Biochemist: Let's begin with the two sequences. The target is a Bacterial Ig-like domain-containing protein from Bacillales, possibly just one domain of it: MKKYSLAAFCFTALILLITGCQPDDSQSTKDSDIYLTEEAPAQERPNSENGVTIKTEKAQYPTSVKDITVIIQNDSNTKYTTGIHIFLEKEVEDTWYRVPMKADSFTEPALVHPPDESSSMDFNVIDLKYELTPGKYRATLNGLAAPFEVVE
The binder is a nanobody of 121 residues, numbered sequentially along its chain, and it starts as: EVQLVESGGGLVQAGGSLRLSCAASGRTDSIKAIGWFRQAPGKERTFVARIIWSGGDTYYADSVKGRFTISRDNAKNTVYLQMNSLKPEDTAIYYCAAEVRVSGYYAYSYWGQGTQVTVSS

Predicted complex (target, then binder):
């Protein structure tokens, strides 16, 4: 009655059948994403905080896009201060990664966004180290992020 | 260089309407957005509304939402500010400005001379 150790038989059968002959589509995604080696410093980023909201001008962009514009809306009664640079992050398999830039470091002069004002900031795709690839992205500014997609 | 010329200001009774025009010329291909700003006597210039040049998206200050409408004539380089339900506190010099690229961000670098709007009670 104790001999039928259930653990021994559970491991053998079913996993091997799931490894069928289907090619792994993530292989092509892995090749286009091999440069994404640094996880984003925060995985969760809101698009709005303390009356400040950011979004991209468009929800989707082709891989040929040159500039991605971020709209900043300061609906608060206080100044909102940022640097002058927008950075990109890409989501791969539920993890956000920094998108590599050509430059190793950045000088960040302060940029003031006055109360009750809408303004624009830009990410220039030429500043990326590698080609822009399809997928889920977000444009980051301070602790905020504006989601967008890149499509073929 | 972008040149901007405002027109359409004047004297109007409270509750009335005015339409301002902003005619843009020069390097209009460099324009990201046109914004309207206003300066009341003794106060700093404040934002009113903006329209994105290429896509036509609009943004407003809270104090004018629902009363003011910014628009662009697609066939012209002209932006309009339709001002309805005017209040005495809308009295100001109104300026249009062009938002253009400056080293990774955009700034309102080109300004018109302004047009006076006076709303009498």
């Amino acid at each position: 009655m104790k001999k039928y150790s259930l653990a021994a038989f559970c491991f053998t059968a079913l996993i091997l059948l799931i490894t069928g002959c289907q090619p792994d589509d993530s292989q092509s995604t892995k090749d286009s994403d091999i440069y994404l080696t640094e996880e984003a410093p925060a995985q969760e980023r809101p698009n709005s905080e303390n009356g400040v909201t950011i979004k991209t001008e468009k929800a989707q962009y082709p891989t040929s896009v040159k500039d991605i514009t971020v709209i900043i809306q300061n609906d608060s009664n206080t100044k909102y201060t940022t640097g002058i640079h927008i950075f990109l992050e890409k989501e791969v398999e539920d993890t956000w990664y920094r998108v590599p830039m050509k430059a190793d470091s950045f000088t960040e002069p302060a940029l003031v966004h006055p109360p009750d004002e809408s303004s624009s900031m830009d990410f220039n795709v030429i500043d990326l180290k590698y080609e822009l690839t399809p997928g889920k992205y977000r444009a980051t500014l301070n602790g905020l992020a504006a989601p967008f997609e890149v499509v073929e | 260089e972008v040149q901007l010329v405002e027109s359409g200001g004047g004297l109007v009774q409270a509750g009335g309407s005015l339409r301002l025009s902003c005619a843009a010329s020069g390097r209009t291909d460099s324009i990201k957005a046109i914004g309207w700003f206003r300066q009341a006597p003794g106060k700093e210039r404040t934002f009113v509304a903006r329209i994105i040049w290429s896509g036509g998206d609009t943004y407003y200050a809270d104090s004018v939402k629902g009363r003011f409408t910014i628009s662009r004539d697609n066939a012209k380089n002209t932006v309009y500010l339709q001002m309805n339900s005017l209040k005495p506190e809308d009295t100001a010099i109104y300026y249009c400005a062009a938002e253009v690229r400056v080293s990774g961000y955009y700034a309102y670098s080109y300004w018109g001379q302004g047009t006076q709007v006076t709303v009498s009670s």
Which part of the target does it face?

Structural biologist: Mostly strands. The target's K55, T69, I71, Q73, L111 and the run from D116 to D122 line the site, with loop residues E57, K58, D75 and I84 at its edges. It mixes serines, a few nonpolar side chains and several acids. In the starting pose, the nanobody's K32 pairs with target E57, R50 hydrogen-bonds to S118 and S120, Y59 covers K55, I71 and S118, and R101 forms salt bridges with D67 and D122. Keep in mind that every pose and outcome here comes from a structure prediction model, and no experiment has tested any of them.

Biochemist: The first mutant carries K32F in CDR1 and Y106F in CDR3. What do the old residues do?

Structural biologist: K32 makes a salt bridge with target E57 and both hydrogen-bonds to and packs against T69. Y106 lies over S120, M121 and D122, with hydrogen bonds to S120 and D122. The pair is predicted to improve binding, so both substitutions enter the parent sequence. F32 now rests on T69 and S120, while F106 keeps its packing but loses its hydrogen bonds. E99 also gives up its hydrogen bonds to S120. Nonpolar rings probably suit these surfaces well enough to outweigh the lost polar contacts, though the two effects can't be separated.

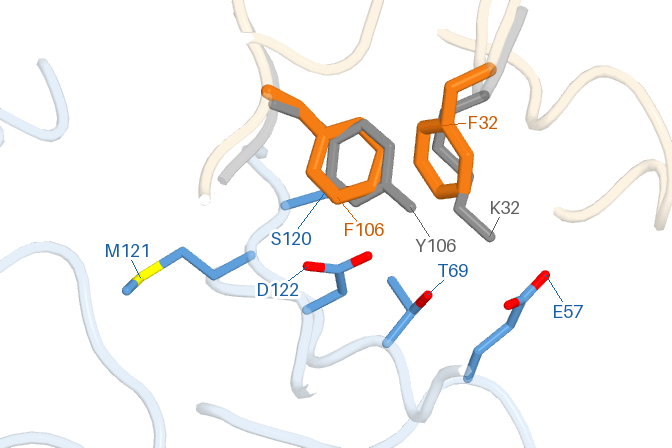
K32F and Y106F near target residues E57, T69, S120, M121 and D122, with old side chains in gray, new ones in orange and the target's residues in blue. The close-ups each come from a single predicted structure, whose polar contacts are dashed; a bond that most other predictions lack is treated as absent in the text.

Biochemist: Next, I52L in CDR2 together with G104T in CDR3. Are those two busy in the parent sequence?

Structural biologist: Hardly. I52 just grazes target E57, and G104 lies near I84 and D122 with little real contact. Even so, the mutant is predicted to impair binding severely, and the parent sequence stands. The model no longer settles on a placement for the nanobody, so there are no new contacts to read. The old contacts don't explain so large a loss, nor which substitution is responsible.

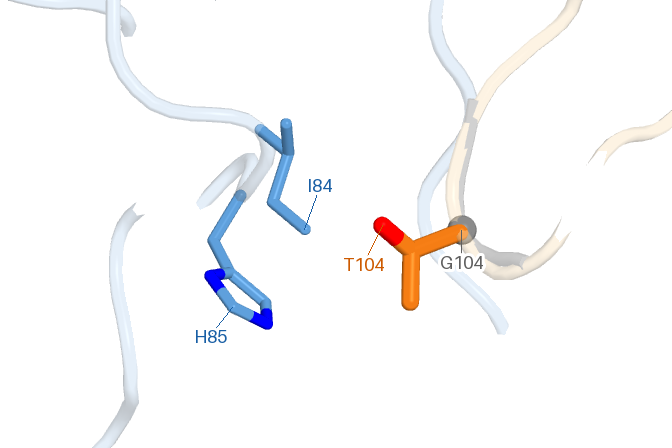
G104T laid onto the earlier design's pose, near target residues I84 and H85.

Biochemist: S103R puts a long, positively charged side chain into CDR3, close to an acidic stretch of the target. What does S103 touch at present?

Structural biologist: Nothing on the target, at least not steadily. The substitution is predicted to leave binding about where it was, and it isn't carried forward. R103 finds no steady partner either. A charge probably counts for little if it doesn't reach an opposite one.

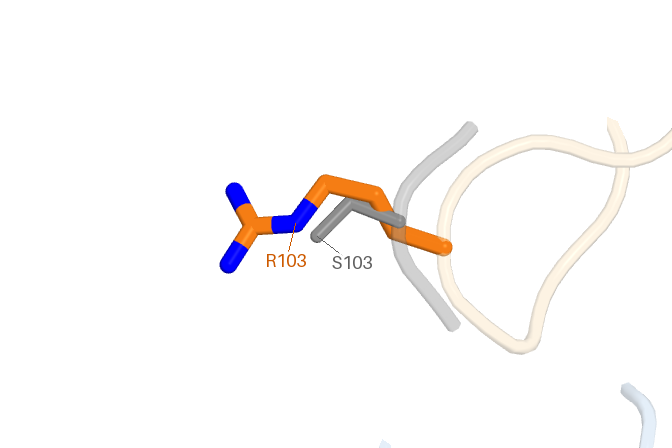
S103R, with no target residue close enough to be drawn.

Biochemist: The following mutant has two glutamines, F32Q in CDR1 and Y105Q in CDR3. What would they replace?

Structural biologist: Two aromatic contacts. F32 packs against target T69 and S120, and Y105 against I84 and L111. This mutant is predicted to impair binding by a wide margin, so the parent sequence keeps both rings. No reliable pose remains to show where the glutamines go. A likely reason is that a polar amide covers nonpolar I84 and L111 less well than a ring does, but the pair leaves each residue's share unknown.

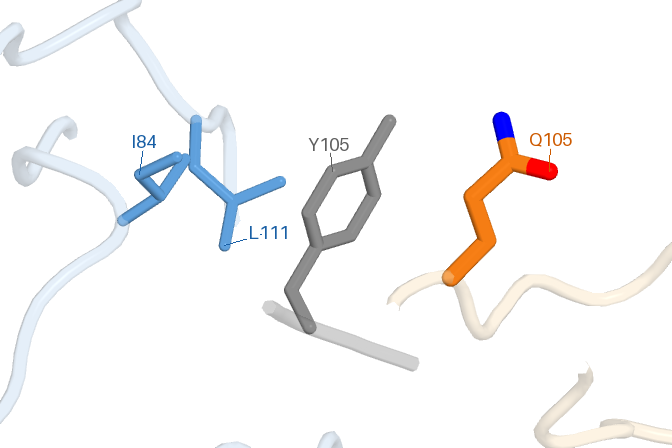
Y105Q laid onto the earlier design's pose, near target residues I84 and L111.

Biochemist: Now three at once: Y59F in CDR2, with G104R and F106L in CDR3. What is the starting point?

Structural biologist: Y59 sits on target K55, I71 and S118. G104 makes only slight contact with I84 and D122, and F106 covers S120, M121 and D122. Together the substitutions are predicted to improve binding, and all three join the parent sequence. F59 keeps the same neighbours. R104 lies against I84 and H85 and forms a salt bridge with D127, while L106 extends its packing to T69. Elsewhere, D57 gains a salt bridge with K55 and I52 now packs on I71, though F47 loses its contact with S118. The clearest new chemistry is the arginine's charge meeting an acid, but the gain belongs to the trio.

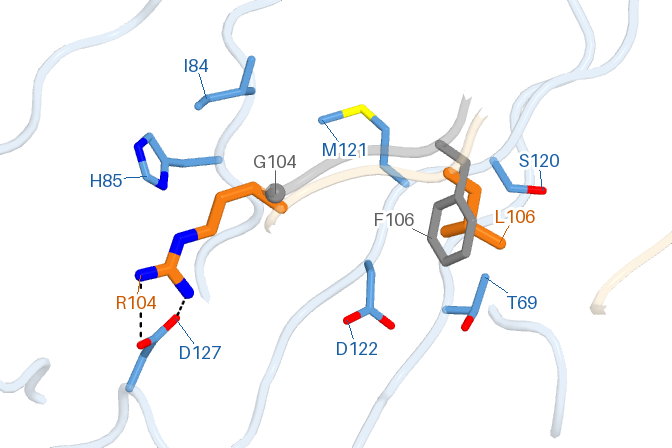
G104R and F106L near target residues T69, I84, H85, S120, M121, D122 and D127.

Biochemist: What about F59Y with L106F, which puts back the earlier residues at two of those positions?

Structural biologist: In the parent sequence, F59 covers target K55, I71 and S118, and L106 covers T69, S120, M121 and D122. Reverting both is predicted to impair binding, so F59 and L106 stay. Curiously, Y59 and F106 touch the very same target residues as before. The differences lie nearby: I52 leaves I71, D62 leaves D116, and E99 loses its hydrogen bond to S120. Those losses may matter, but this mutant can't say which reversion causes them.

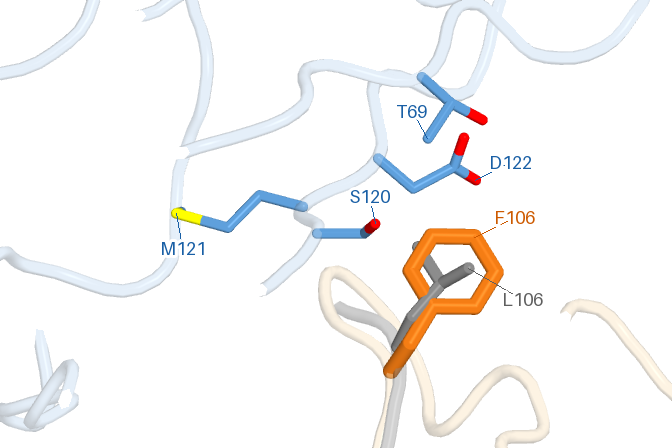
L106F near target residues T69, S120, M121 and D122.

Biochemist: The next one combines R50L in CDR2 with S103R and L106Y in CDR3. What is at stake?

Structural biologist: R50 hydrogen-bonds to target S118, S119 and S120 and packs on the first two. S103 only brushes D122, and L106 has the packing we just described. The mutant is predicted to impair binding drastically, and the parent sequence is unchanged. Its pose is too uncertain to interpret. Leucine can't replace R50's side-chain hydrogen bonds to the serines, which is a plausible cause, but L106Y may contribute too.

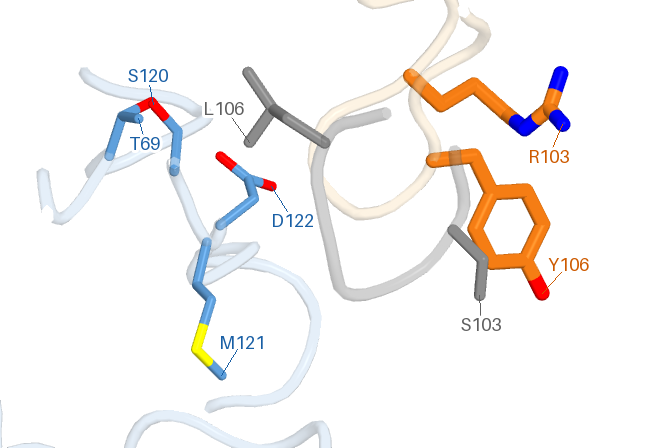
S103R and L106Y laid onto the earlier design's pose, near target residues T69, S120, M121 and D122.

Biochemist: Let's take position 104 by itself, then, with R104T.

Structural biologist: R104 packs on target I84 and H85 and holds its salt bridge with D127. The single substitution is predicted to impair binding greatly, so R104 remains. The model offers no dependable placement for T104. Threonine is short and uncharged, so it probably can't make up for either the packing or the salt bridge.

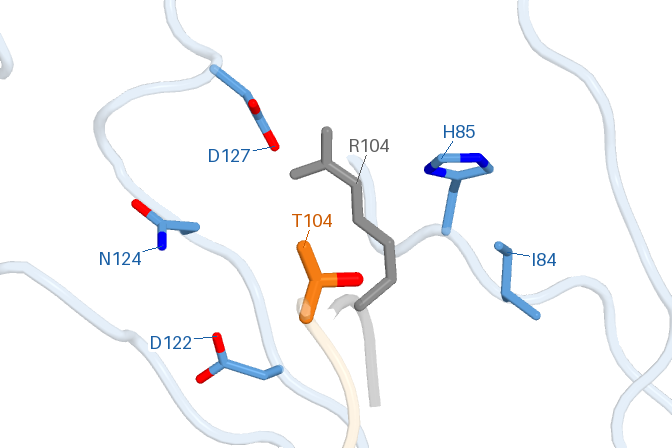
R104T laid onto the earlier design's pose, near target residues I84, H85, D122, N124 and D127.

Biochemist: Another mutant pairs G55I in CDR2 with L106F in CDR3. Does G55 do anything now?

Structural biologist: It has no steady contact with the target, whereas L106 packs on T69, S120, M121 and D122. The pair is predicted to leave binding nearly unchanged, and neither substitution is kept. I55 does reach E57, and S54 gains a hydrogen bond to that same residue. F106 holds the old packing and adds a backbone hydrogen bond with S120, but E99 loses its bond to S120 and R101 its bond to T69. Gains and losses may be cancelling, which only the single substitutions could show.

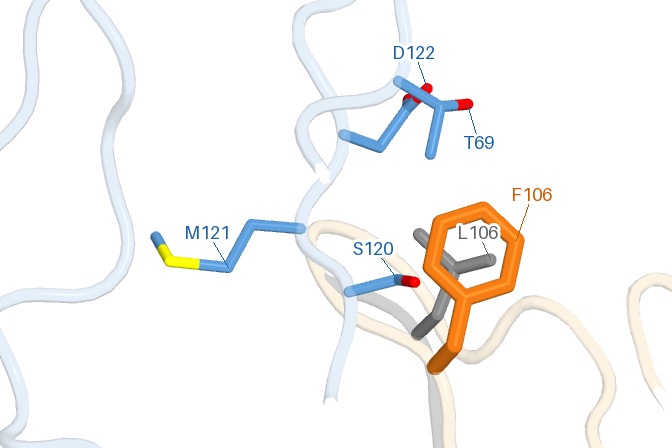
L106F near target residues T69, S120, M121 and D122.

Biochemist: And R104T with L106F?

Structural biologist: That touches the arginine that packs on target I84 and H85 and pairs with D127, as well as the leucine over T69, S120, M121 and D122. Predicted binding is impaired heavily, and the parent sequence holds. Again the nanobody has no trustworthy position. R104T had a similarly large effect alone, so the lost arginine probably accounts for much of this, and L106F doesn't rescue it.

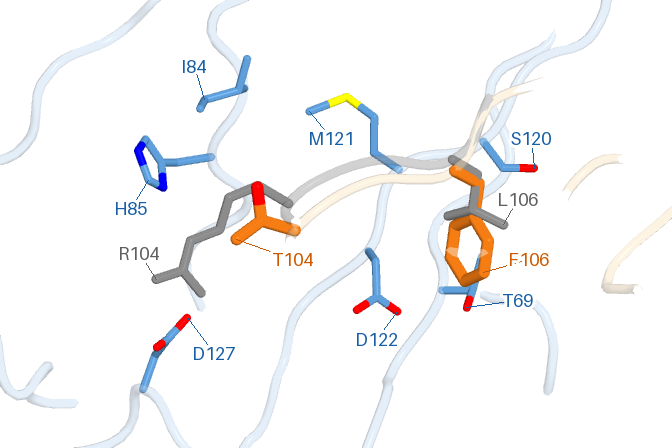
R104T and L106F laid onto the earlier design's pose, near target residues T69, I84, H85, S120, M121, D122 and D127.

Biochemist: Then I'd like to see L106F alone.

Structural biologist: L106 starts with its usual four neighbours on the target: T69, S120, M121 and D122. The substitution is predicted to impair binding, and leucine stays. F106 packs on the same four, and R104 gains a backbone hydrogen bond with D122, yet E99 loses its hydrogen bond to S120 and R101 loses its own to T69. The bulkier, flat ring may fit less comfortably beside those polar contacts than leucine does.

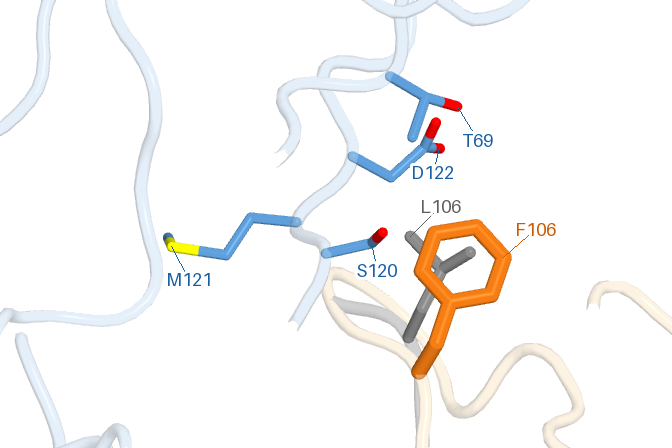
L106F near target residues T69, S120, M121 and D122.

Biochemist: Next come two asparagines, F32N in CDR1 and S54N in CDR2.

Structural biologist: F32 now packs on target E57, T69 and S120, while S54 makes only marginal contact with E57. The mutant is predicted to impair binding very strongly, so neither asparagine is adopted. There is no firm pose to compare. Losing the phenylalanine's nonpolar surface is the likelier cause, since S54 contributes so little, but the two weren't separated.

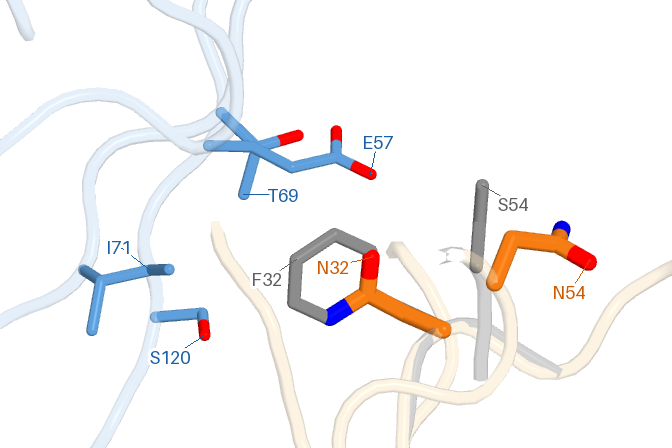
F32N and S54N laid onto the earlier design's pose, near target residues E57, T69, I71 and S120.

Biochemist: F32I would keep that position nonpolar. Here it comes with F59Y and Y105Q.

Structural biologist: F32 has the contacts just named, F59 covers target K55, I71 and S118, and Y105 lies loosely near L111, M121 and D122. Together these substitutions are predicted to impair binding severely, and the parent sequence carries on. With the placement unresolved, the blame can't be divided. Isoleucine is nonpolar but lacks an aromatic ring, so the ring itself may matter at position 32.

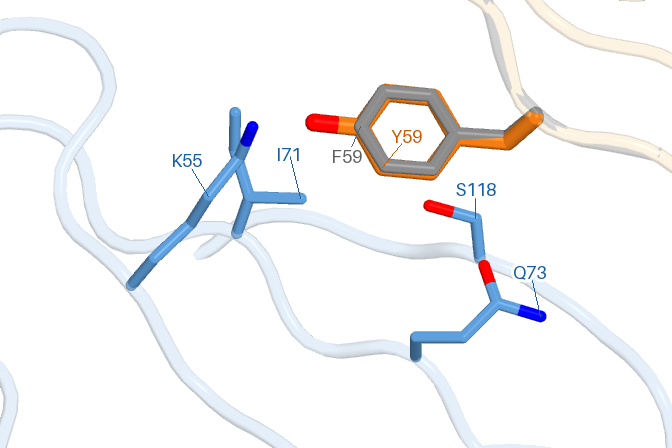
F59Y laid onto the earlier design's pose, near target residues K55, I71, Q73 and S118.

Biochemist: Y108L is a single substitution in CDR3. How involved is Y108?

Structural biologist: Only lightly, through a glancing contact with target S118. Yet Y108L is predicted to impair binding profoundly, and the tyrosine is retained. The model can't place this mutant with any certainty. So slight a contact doesn't account for a loss this large, and the cause stays open.

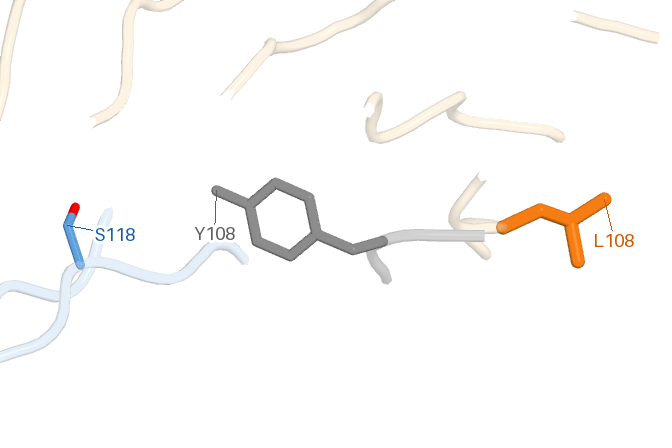
Y108L laid onto the earlier design's pose, near target residue S118.

Biochemist: Now G55I without the phenylalanine at 106.

Structural biologist: G55 has no steady partner on the target. On its own, the substitution is predicted to improve binding, and I55 enters the parent sequence. It packs on E57, and neighbouring S54 gains a hydrogen bond to E57, while D62 loses its packing on D116. Isoleucine probably helps by adding surface where glycine has no side chain.

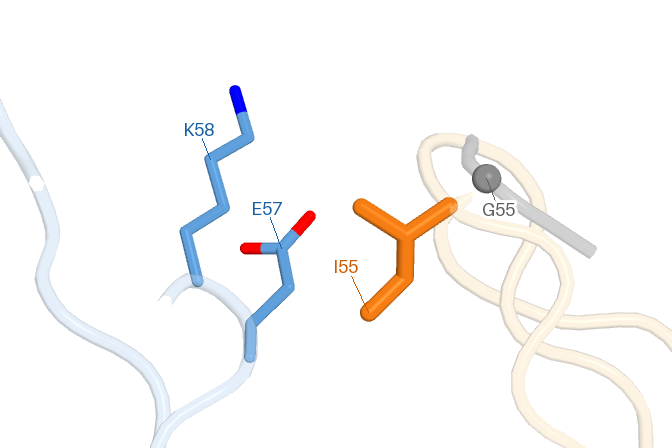
G55I near target residues E57 and K58.

Biochemist: D57W, also in CDR2, trades a small acid for a large ring. What does D57 do?

Structural biologist: It forms a salt bridge with target K55. The substitution is predicted to impair binding very badly, so the aspartate stays. No settled pose shows where W57 would go. Tryptophan carries no charge to pair with the lysine, and its bulk may be a further problem.

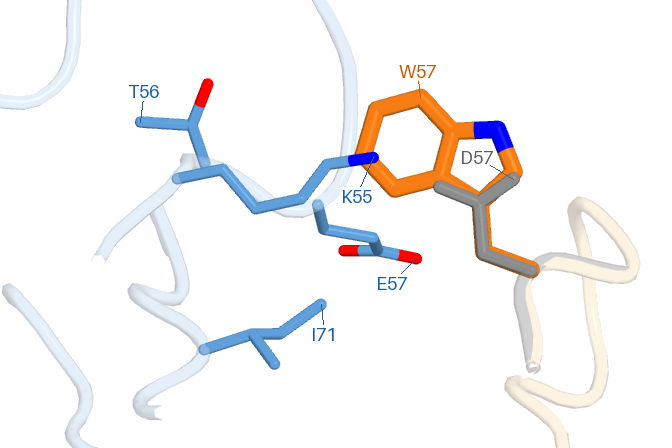
D57W laid onto the earlier design's pose, near target residues K55, T56, E57 and I71.

Biochemist: A smaller ring comes next, D57Y, together with F59N.

Structural biologist: D57 still pairs with target K55, and F59 packs on I71 and S118. This mutant too is predicted to impair binding massively, and the parent sequence is kept. Its position on the target is undefined. Tyrosine can't restore the salt bridge, and asparagine offers little nonpolar surface for I71. Either could be enough, but the pair doesn't tell us.

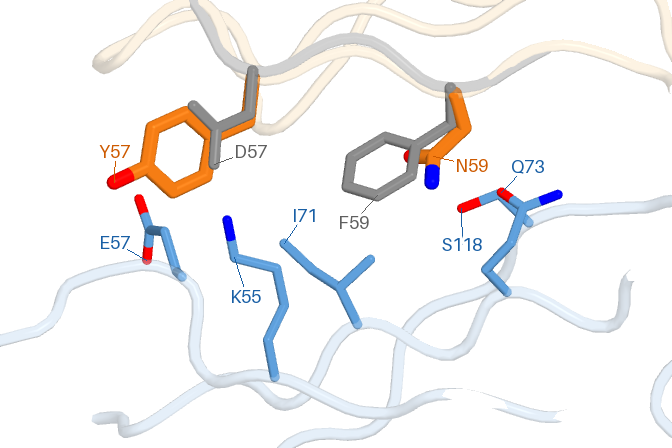
D57Y and F59N laid onto the earlier design's pose, near target residues K55, E57, I71, Q73 and S118.

Biochemist: The next mutant changes two arginines, with R50K in CDR2 and R104Y in CDR3.

Structural biologist: R50 hydrogen-bonds to target S118, S119 and S120 and packs on S118 and S119. R104 has its salt bridge with D127. The two substitutions are predicted to improve binding, and both are carried forward. K50 keeps its hydrogen bonds to S118 and S120 and its packing on S118. Y104 packs on I84 and L111 and shares a backbone hydrogen bond with D122, while Y108 gains a hydrogen bond to the backbone of S118. Tyrosine's aromatic surface probably suits I84 and L111, though the credit is shared with R50K.

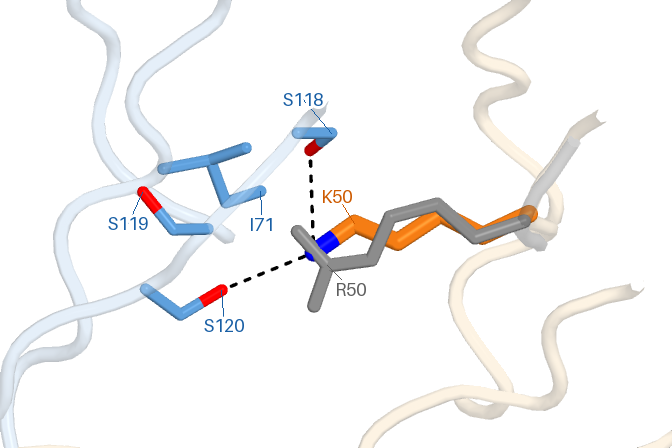
R50K near target residues I71, S118, S119 and S120.

Biochemist: Which sequence does that leave as the best overall?

Structural biologist: This last mutant, which is predicted to bind far better than the starting nanobody: EVQLVESGGGLVQAGGSLRLSCAASGRTDSIFAIGWFRQAPGKERTFVAKIIWSIGDTFYADSVKGRFTISRDNAKNTVYLQMNSLKPEDTAIYYCAAEVRVSYYLAYSYWGQGTQVTVSS

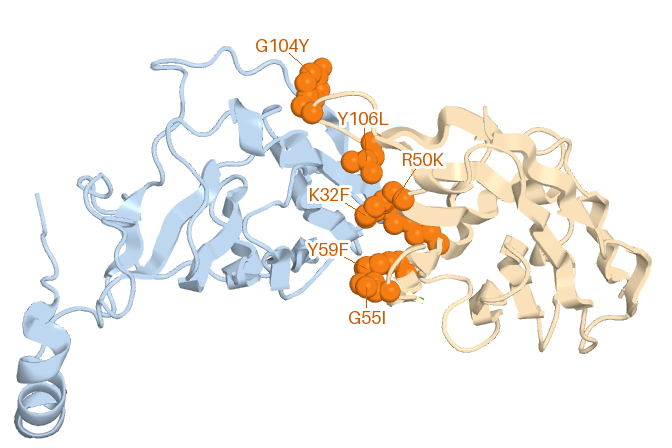
The whole final complex, with the target in pale blue, the binder in pale orange and the side chains that differ from the start as orange spheres.

Biochemist: So what does this target want from a binder?

Structural biologist: The predictions favor nonpolar cover over the middle of the site, framed by well-matched polar contacts. On the nanobody, position 32 favors phenylalanine against target E57, T69 and I71; glutamine, asparagine and isoleucine all fail there, though always in company. Position 59 favors an aromatic ring over K55, I71 and S118, with phenylalanine's edge over tyrosine unproven. Position 106 favors leucine, since phenylalanine alone does worse.

Position 104 needs a side chain with reach: arginine and tyrosine both appear in improved mutants, while threonine alone fails badly. I55 is a clear gain against E57.

Biochemist: And the polar positions?

Structural biologist: Keep D57 opposite target K55, and a positively charged, hydrogen-bonding residue at 50 facing S118 and S120. Lysine and arginine both serve there, while leucine appears only in a failed combination. E99 and R101 were never substituted, but their contacts with S120, T69 and D122 look worth preserving. Keep Y108 as well, even though its importance isn't explained.

What to avoid is trading rings for polar amides, removing the charge that faces K55, or shortening the side chain at 104. Adding charge where it reaches nothing, as at 103, brings no predicted gain.